# Reading a Binder Interface, One Substitution at a Time

The target is a PRC-barrel domain-containing protein from *Filimonas*. Its chosen site poses a mixed chemical problem. Strands and loops offer an apolar surface that includes Phe14, Val67, Val69 and Pro68, and a helix adds Val73 and Leu76. Acidic residues, Asp24 and Glu72, sit among these greasy ones. A binder must therefore cover apolar surface while answering negative charge. Here the binder is a 69-residue miniprotein that meets the site with helix 1, a loop and helix 3.

Structures and binding effects alike are computed, not measured, and may be mistaken.

Target sequence: MYALSNQHGQVEAFMEKNRIVAADSLQMIGILLGNCVFDCSGKMVGKFLDNVLYHLSGKILSKGALVPVTTEVEALLGQYQEEGAVVLRSITNHTDRWIEITTEWSKVELHNVLQREQELQGA

Starting binder, the first baseline: SRILTFQEEMLEKAERDAASSGSREVKRRLRRIRRLLREIRRGKRILSAEVFADIYENMIMVEEILAAE

Structure prediction before any mutation:
Amino acid sequence: MYALSNQHGQVEAFMEKNRIVAADSLQMIGILLGNCVFDCSGKMVGKFLDNVLYHLSGKILSKGALVPVTTEVEALLGQYQEEGAVVLRSITNHTDRWIEITTEWSKVELHNVLQREQELQGA
Amino acid sequence: SRILTFQEEMLEKAERDAASSGSREVKRRLRRIRRLLREIRRGKRILSAEVFADIYENMIMVEEILAAE
């Protein structure tokens, strides 16, 4: 499992297999297909390359580090298996986009890029 | 934070499961996890990937010791 950390080293999300789960809400907020990262609506928002999650601009959204898991964590993340499969089926004809990566951190934070639609309704 | 609440609940379950254990190592590891979670809750420590790994390495060791008893 990856812990996805911001510029300050704080864990904001986890990635288990192909699912991205927010640390604050424990909700699925995205999915990985190949190296491409999608939100829950099936929109491509970035790439995961060499343990780094990049915005489509090529700037860094988060850095991943492998962390151990317990059975309880595996069960927690496993609850999203069906939701993840639904999102994946909606991504049937995407083309892998090449991006030029940088070493600069994005000013847009991960939680602003990966949101559930219900979280946007109050904006 | 929901992850912090989840970790606190996980610790409480482990402490209940360890109530009849005489293992000093189990008690020491659970005290370390409790200290780390308290520091995070009080804002004295960020939940970094290293702190996350420390919590779960200790929890895994506790589970292994209790299963062998």

Each mutant is compared with the current baseline, which changes only when a mutant is predicted to bind better.

## 1. R2I and F52Y

**Problem.** Arg2 lies near the start of binder helix 1, and Phe52 lies in helix 3. What happens when they become Ile and Tyr?

**Solution.** Predicted binding is strongly reduced, and the baseline stays. Arg2 packs on target Asp24, Ser25 and Leu26; Ile2 keeps the backbone-backbone hydrogen bond with Asp24 but no longer packs on that residue. Tyr52 still packs on target Met1, Phe14 and Val67. Nearby, binder Ile3 loses its backbone hydrogen bond with target Ala23. A likely factor is the loss of a positive charge beside Asp24, though the two substitutions cannot be separated.

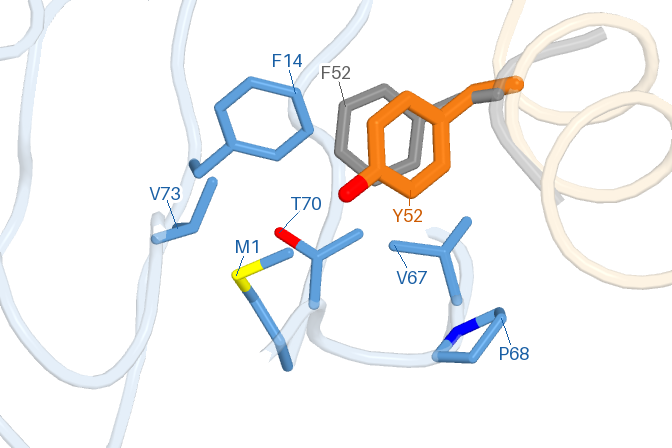
Close-up of F52Y, with the old side chain in gray, the new one in orange and target residues Met1, Phe14, Val67, Pro68, Thr70 and Val73 in blue. Here and below, any dashes link polar atoms that lie close in one sampled model; the text counts only contacts that most of the models share.

## 2. F52R and E63L

**Problem.** Both substitutions fall in binder helix 3: Phe52 becomes Arg, and Glu63 becomes Leu. Does the site accept them?

**Solution.** This mutant is predicted to diminish binding severely, so the baseline is kept. Phe52 packs on target Met1, Phe14 and Val67, while Glu63 sits close to target Glu72, a like charge. The mutant has no reliably modelled placement, so its new contacts cannot be read. Putting a charged Arg against apolar neighbours probably hurts; the share due to E63L is unknown.

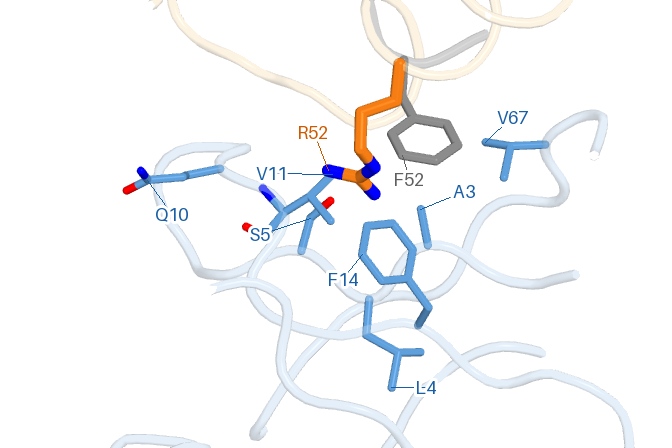
Close-up of F52R, laid onto the earlier design's pose, near target residues Ala3, Leu4, Ser5, Gln10, Val11, Phe14 and Val67.

## 3. K13A and E57M

**Problem.** Lys13 of binder helix 1 becomes Ala, and Glu57 of helix 3 becomes Met. Do these residues matter?

**Solution.** They appear to: predicted binding is strongly reduced, leaving the baseline in place. Lys13 makes only a light contact with target Glu72, and Ala13 makes no steady one. Met57 packs on target Pro68, which Glu57 only grazes. Extra apolar contact thus fails to rescue the pair. Removing a positive charge near Glu72 may contribute, but neither substitution is tested alone.

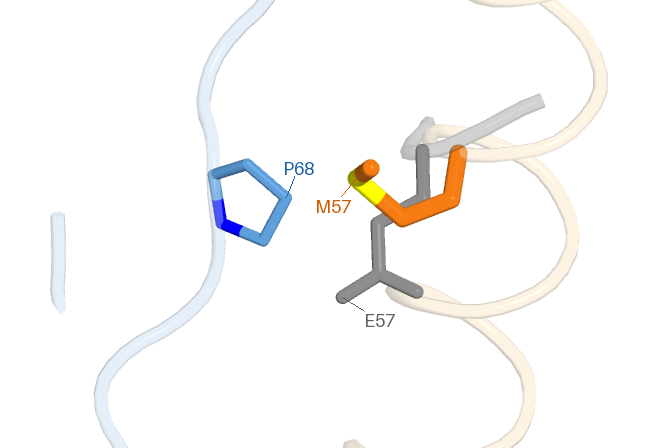
Close-up of E57M beside target residue Pro68.

## 4. V51T and Y56K

**Problem.** In binder helix 3, Val51 becomes Thr and Tyr56 becomes Lys. Can the helix carry these more polar side chains?

**Solution.** Binding is predicted to fall sharply, and the baseline does not move. Val51 has no steady target contact to lose, whereas Tyr56 packs on target Thr70 and Val73. No dependable pose emerges for the mutant. One inference is that a charged Lys is poorly matched to the apolar part of this patch, though V51T may also play a part.

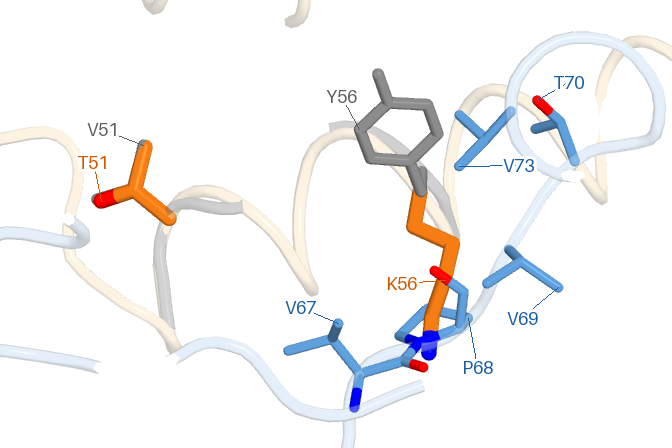
Close-up of Y56K and V51T, laid onto the earlier design's pose, near target residues Val67, Pro68, Val69, Thr70 and Val73.

## 5. I60L and E63K

**Problem.** Toward the end of binder helix 3, Ile60 becomes Leu and Glu63 becomes Lys. What does the reversed charge bring?

**Solution.** Predicted binding is essentially unchanged, and the baseline is retained. Ile60 lightly touches target Pro68, Val69 and Thr70; Leu60 packs on Thr70 instead. Glu63 faces the like charge of target Glu72, and Lys63 replaces that clash with a salt bridge. Opposite charges should suit each other here, yet the pair shows no net gain, and the contacts do not say why.

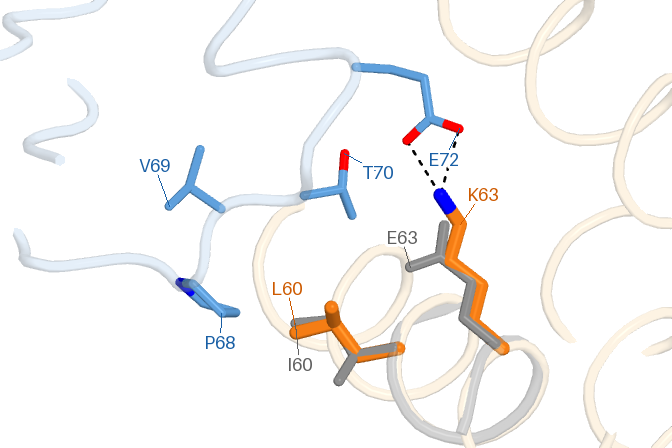
Close-up of I60L and E63K with target residues Pro68, Val69, Thr70 and Glu72.

## 6. R2I and I60T

**Problem.** Arg2 in binder helix 1 becomes Ile, this time alongside Ile60 to Thr in helix 3. How does the mutant fare?

**Solution.** Predicted binding is strongly reduced, so the baseline survives. Ile2 keeps its predecessor's listed contacts with target Asp24, Ser25 and Leu26, but Thr60 loses the light touches Ile60 makes. Elsewhere, binder Ile3 loses its backbone hydrogen bond with target Ala23, and Phe6 its packing on Leu76. As in the first mutant, a positive charge beside Asp24 is gone, which may matter more than the contact list suggests.

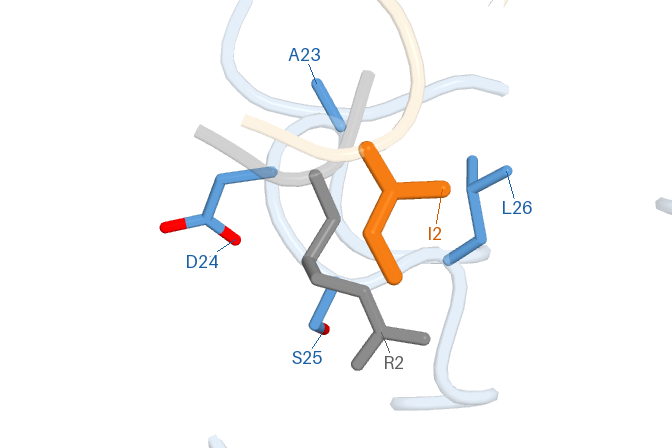
Close-up of R2I with target residues Ala23, Asp24, Ser25 and Leu26.

## 7. R2M and I3L

**Problem.** Neighbours in binder helix 1 change together: Arg2 to Met and Ile3 to Leu. Are these apolar side chains adequate stand-ins?

**Solution.** Apparently not, since predicted binding is reduced and the baseline holds. Yet every listed contact persists. Met2 still packs on target Asp24, Ser25 and Leu26, Leu3 still packs on Phe14, Ala23 and Leu26, and both backbone hydrogen bonds remain. The contacts therefore do not explain the drop; the lost charge of Arg2 near Asp24 is one possible reason.

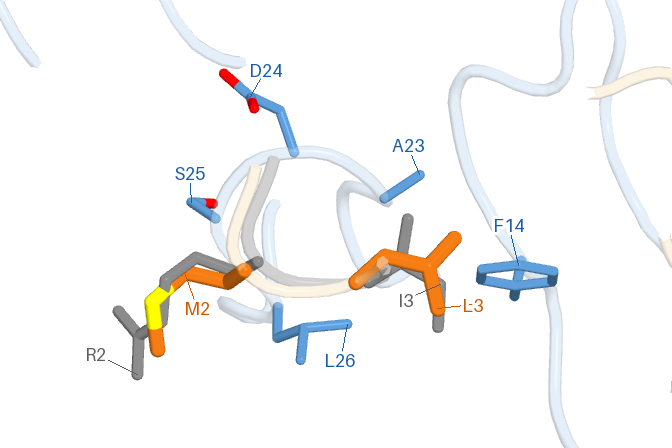
Close-up of R2M and I3L with target residues Phe14, Ala23, Asp24, Ser25 and Leu26.

## 8. I3V and L47Y

**Problem.** Ile3 of binder helix 1 becomes the smaller Val, while Leu47, in the loop before helix 3, becomes Tyr. Is the interface tolerant?

**Solution.** The mutant is predicted to diminish binding greatly, and the baseline is not replaced. Ile3 packs on target Phe14, Ala23 and Leu26 and bonds to Ala23 through its backbone. Leu47 has a backbone-backbone hydrogen bond with target Val11. The mutant's pose is too uncertain to show which contacts survive. Val's smaller size may fill the Phe14 region less well, but L47Y could equally be responsible.

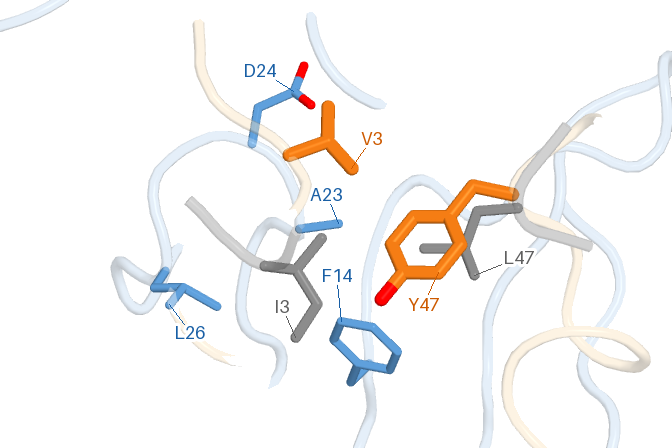
Close-up of I3V and L47Y, laid onto the earlier design's pose, near target residues Phe14, Ala23, Asp24 and Leu26.

## 9. F6W and Y56F

**Problem.** One aromatic residue replaces another twice: Phe6 to Trp in binder helix 1 and Tyr56 to Phe in helix 3. Does aromaticity suffice?

**Solution.** Not in this pairing: predicted binding is reduced, and the baseline remains. Phe6 packs on target Glu72, Val73 and Leu76; Trp6 exchanges Leu76 for Leu26. Phe56 keeps Tyr56's packing on Thr70 and Val73 and adds Pro68. Binder Met59 loses its hold on Thr70. Trp's larger size may be what shifts the contacts at position 6, but the cost cannot be assigned to either substitution.

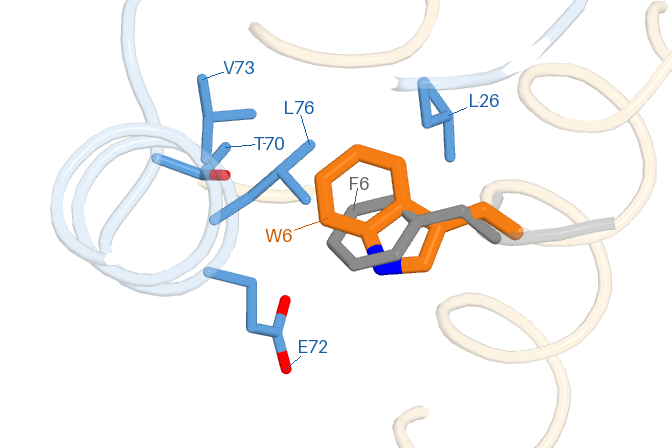
Close-up of F6W with target residues Leu26, Thr70, Glu72, Val73 and Leu76.

## 10. M10L and E63K

**Problem.** Met10 of binder helix 1 becomes Leu, and Glu63 of helix 3 again becomes Lys. What does this combination do?

**Solution.** Predicted binding is improved, and this mutant becomes the new baseline, with Leu10 and Lys63. Met10 only grazes target Thr70, whereas Leu10 packs on Glu72. Lys63 swaps a like-charge contact for a salt bridge with that same Glu72, and binder Tyr56 gains packing on Pro68. Relieved charge repulsion plausibly helps, but E63K showed no net gain beside I60L, so the credit stays shared.

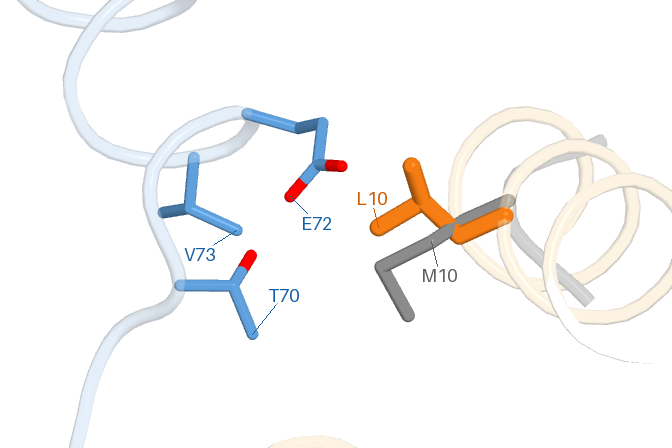
Close-up of M10L with target residues Thr70, Glu72 and Val73.

## 11. R2M and I3D

**Problem.** On the new baseline, Arg2 becomes Met and Ile3 becomes Asp, both in binder helix 1. Can position 3 hold an acid?

**Solution.** Predicted binding is strongly reduced, and the baseline stands. Ile3 packs on target Phe14, Ala23 and Leu26, while Arg2 packs on Asp24, Ser25 and Leu26. The mutant has no trustworthy pose to compare. Asp3 brings negative charge to an apolar spot near target Asp24 just as Arg2's positive charge disappears, a likely double handicap.

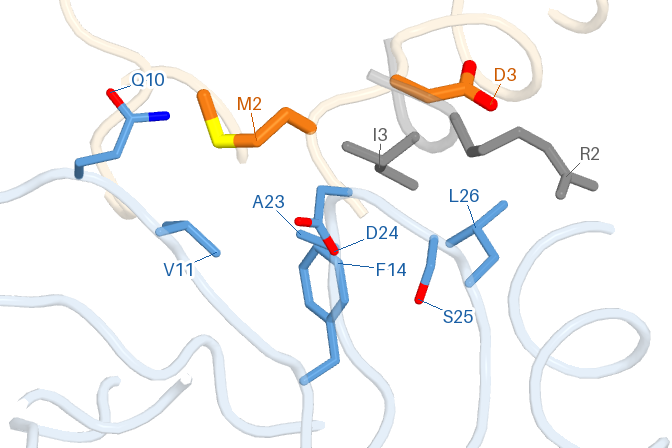
Close-up of R2M and I3D, laid onto the earlier design's pose, near target residues Gln10, Val11, Phe14, Ala23, Asp24, Ser25 and Leu26.

## 12. I3Y and S48I

**Problem.** Ile3 in binder helix 1 becomes the bulkier Tyr, and loop residue Ser48 becomes Ile. Does more side chain mean more binding?

**Solution.** No: binding is predicted to drop steeply, and the baseline carries on. Tyr3 keeps its packing on target Phe14 and Ala23, and its backbone bond to Ala23, but loses Leu26. Ile48 packs on Gly9, which Ser48 barely reaches. Meanwhile binder Tyr56 loses Val73 and Met59 loses Thr70. Tyr's size may fit poorly at position 3, although S48I shares the blame.

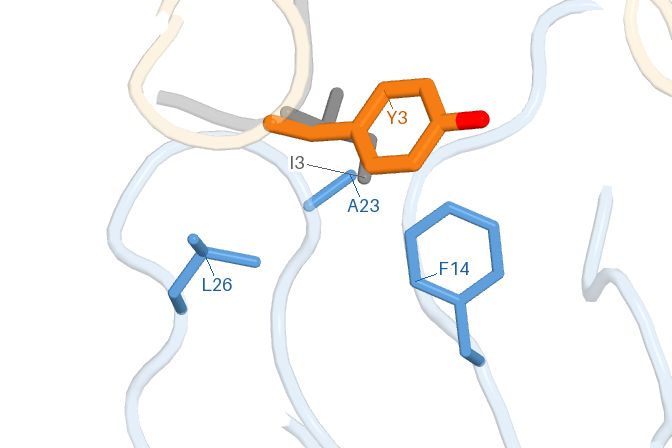
Close-up of I3Y with target residues Phe14, Ala23 and Leu26.

## 13. I3S and F6W

**Problem.** Within binder helix 1, Ile3 becomes the small, polar Ser and Phe6 becomes Trp. Can the larger ring compensate?

**Solution.** Predicted binding is strongly reduced, so the baseline is unaltered. Ser3 merely brushes target Asp24, losing Ile3's packing on Phe14, Ala23 and Leu26. Trp6 moves onto Phe14, Leu26 and Val73, and its side chain hydrogen-bonds to the backbone of Ala23. Binder Arg2 also loses its backbone bond with Asp24. Ser is probably too small and polar for this apolar spot; the new Trp contacts do not make up the loss.

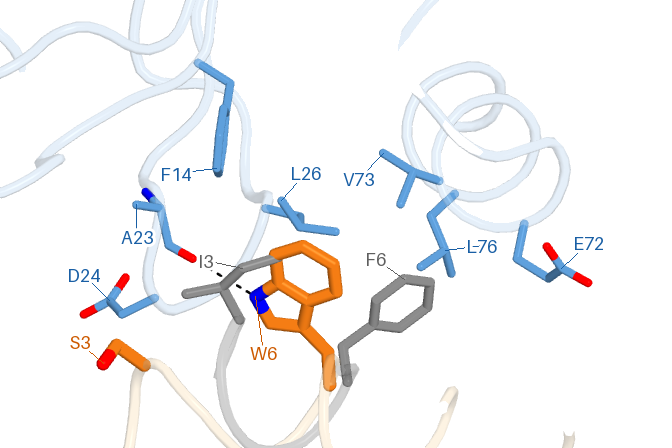
Close-up of F6W and I3S with target residues Phe14, Ala23, Asp24, Leu26, Glu72, Val73 and Leu76.

## 14. A49W and F52L

**Problem.** In binder helix 3, Ala49 becomes Trp and Phe52 becomes Leu. What if bulk moves from one position to the other?

**Solution.** The mutant is predicted to bind far more weakly, and the baseline is kept. Ala49 lightly touches target Ala3, Ser5, Gly9, Val11, Ala65 and Val67; Phe52 packs on Phe14 and Val67. No firm pose is available for the mutant. With so many neighbours around Ala49, a large Trp may be crowded, and Leu52 lacks Phe's aromatic ring. Either could account for the fall.

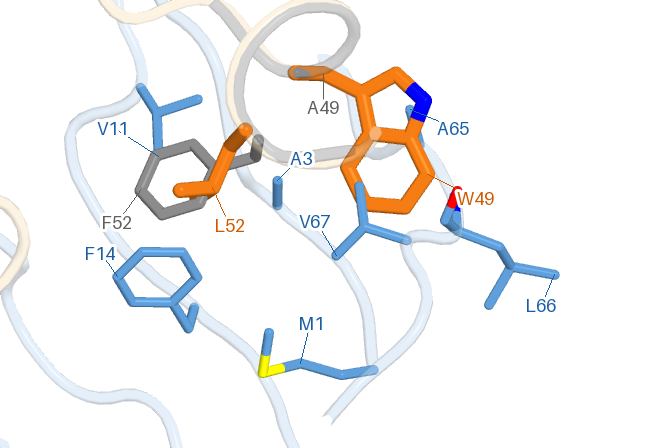
Close-up of A49W and F52L, laid onto the earlier design's pose, near target residues Met1, Ala3, Val11, Phe14, Ala65, Leu66 and Val67.

## 15. S20H and Y56M

**Problem.** Ser20, in a binder loop, becomes His, and Tyr56 in helix 3 becomes Met. Is an aromatic residue needed at 56?

**Solution.** It seems not: predicted binding is improved, and the mutant becomes the baseline, adding His20 and Met56. Position 20 has no steady target contact before or after. Tyr56 packs on target Pro68, Thr70 and Val73; Met56 trades Thr70 for Val69. Binder Phe52 also gains Val69, and Ile60 gains Thr70. An apolar, non-aromatic side chain may suit this patch, though S20H is not excluded as a contributor.

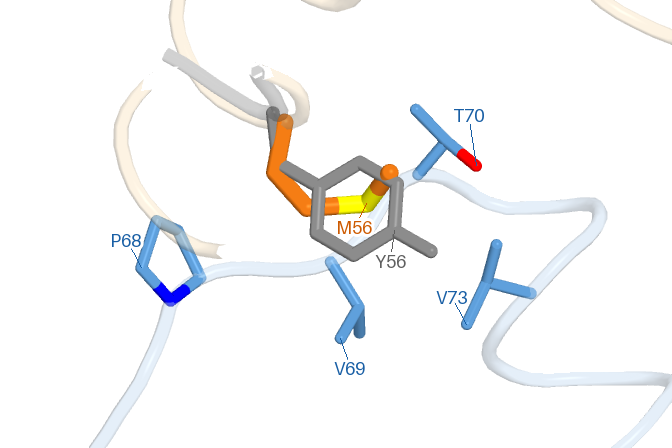
Close-up of Y56M with target residues Pro68, Val69, Thr70 and Val73.

## 16. M56Y and K63E

**Problem.** Two helix 3 positions return to their starting residues: Met56 to Tyr and Lys63 to Glu. Does the baseline depend on them?

**Solution.** Reverting them is predicted to diminish binding strongly, and the baseline persists. Tyr56 regains target Thr70 but gives up Val69, and Glu63 replaces the salt bridge to Glu72 with a like-charge contact. Binder Phe52 loses Val69, and Ala53 loses Val67. Restored charge repulsion probably contributes, but the pair does not reveal how much belongs to each position.

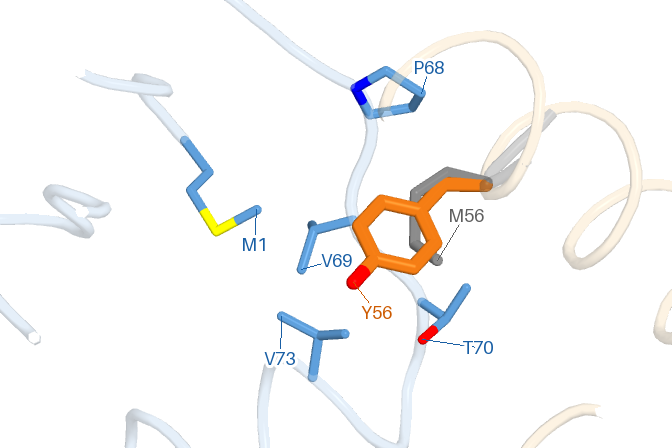
Close-up of M56Y with target residues Met1, Pro68, Val69, Thr70 and Val73.

## 17. S1E and K63R

**Problem.** Ser1, at the start of the binder, becomes Glu, and Lys63 in helix 3 becomes Arg. Is one positive residue as good as another?

**Solution.** Predicted binding is reduced, and the baseline is unchanged. Arg63 preserves the salt bridge with target Glu72. Ser1's side chain hydrogen-bonds to the backbone of target Ala23, whereas Glu1 loses that bond and packs on Asp24. Placing negative charge against Asp24 is a plausible cause, but K63R is not cleared.

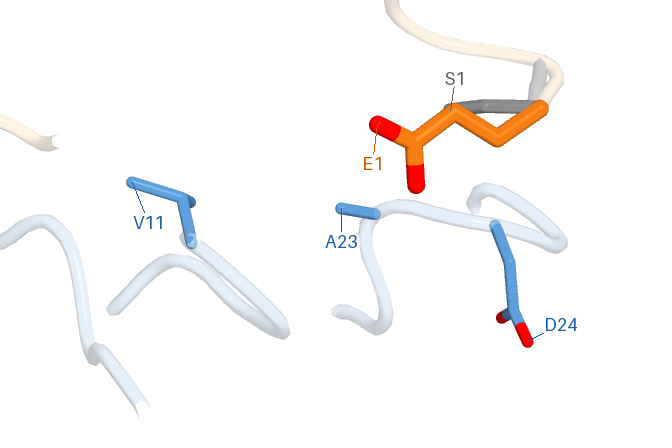
Close-up of S1E with target residues Val11, Ala23 and Asp24.

## The resulting design

The overall best is the mutant from problem 15. It differs from the starting binder by M10L, S20H, Y56M and E63K, and its predicted binding is far better than the start's.

Final binder: SRILTFQEELLEKAERDAAHSGSREVKRRLRRIRRLLREIRRGKRILSAEVFADIMENMIMVKEILAAE

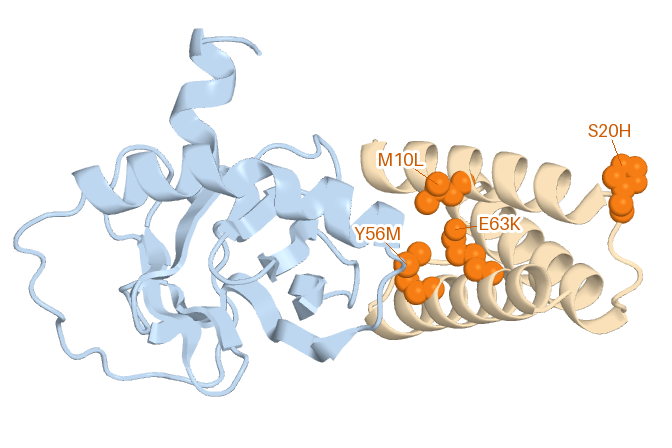
The whole final complex, with the target in pale blue, the binder in pale orange and the side chains that differ from the start as orange spheres.

## What this target wants from a binder

The predictions favor a helix 1 that begins with Arg2 and Ile3. Every mutant lacking Arg2 is predicted to be worse, consistent with a need for positive charge near target Asp24. Leu, Val, Asp, Tyr and Ser at position 3 all accompany losses, so Ile looks best against Phe14, Ala23 and Leu26, though each was tested with a partner. Phe6 is favored over Trp on the same terms.

In helix 3, Phe52 covers target Phe14, Val67 and Val69; Tyr, Arg and Leu there all coincide with large losses. Position 56 favors apolar Met over Tyr beside Pro68, Val69 and Val73, while Lys fares badly. At position 63, a positive charge facing target Glu72 looks preferable to Glu, with Lys the better-supported choice. Leu10 also packs on Glu72, but its separate value is unproven.

The designs to avoid, on this evidence, put negative charge near Asp24 or Glu72, or a charged side chain at position 52 or 56. Added contacts alone are a poor guide: several mutants gain them and are still predicted to bind less well.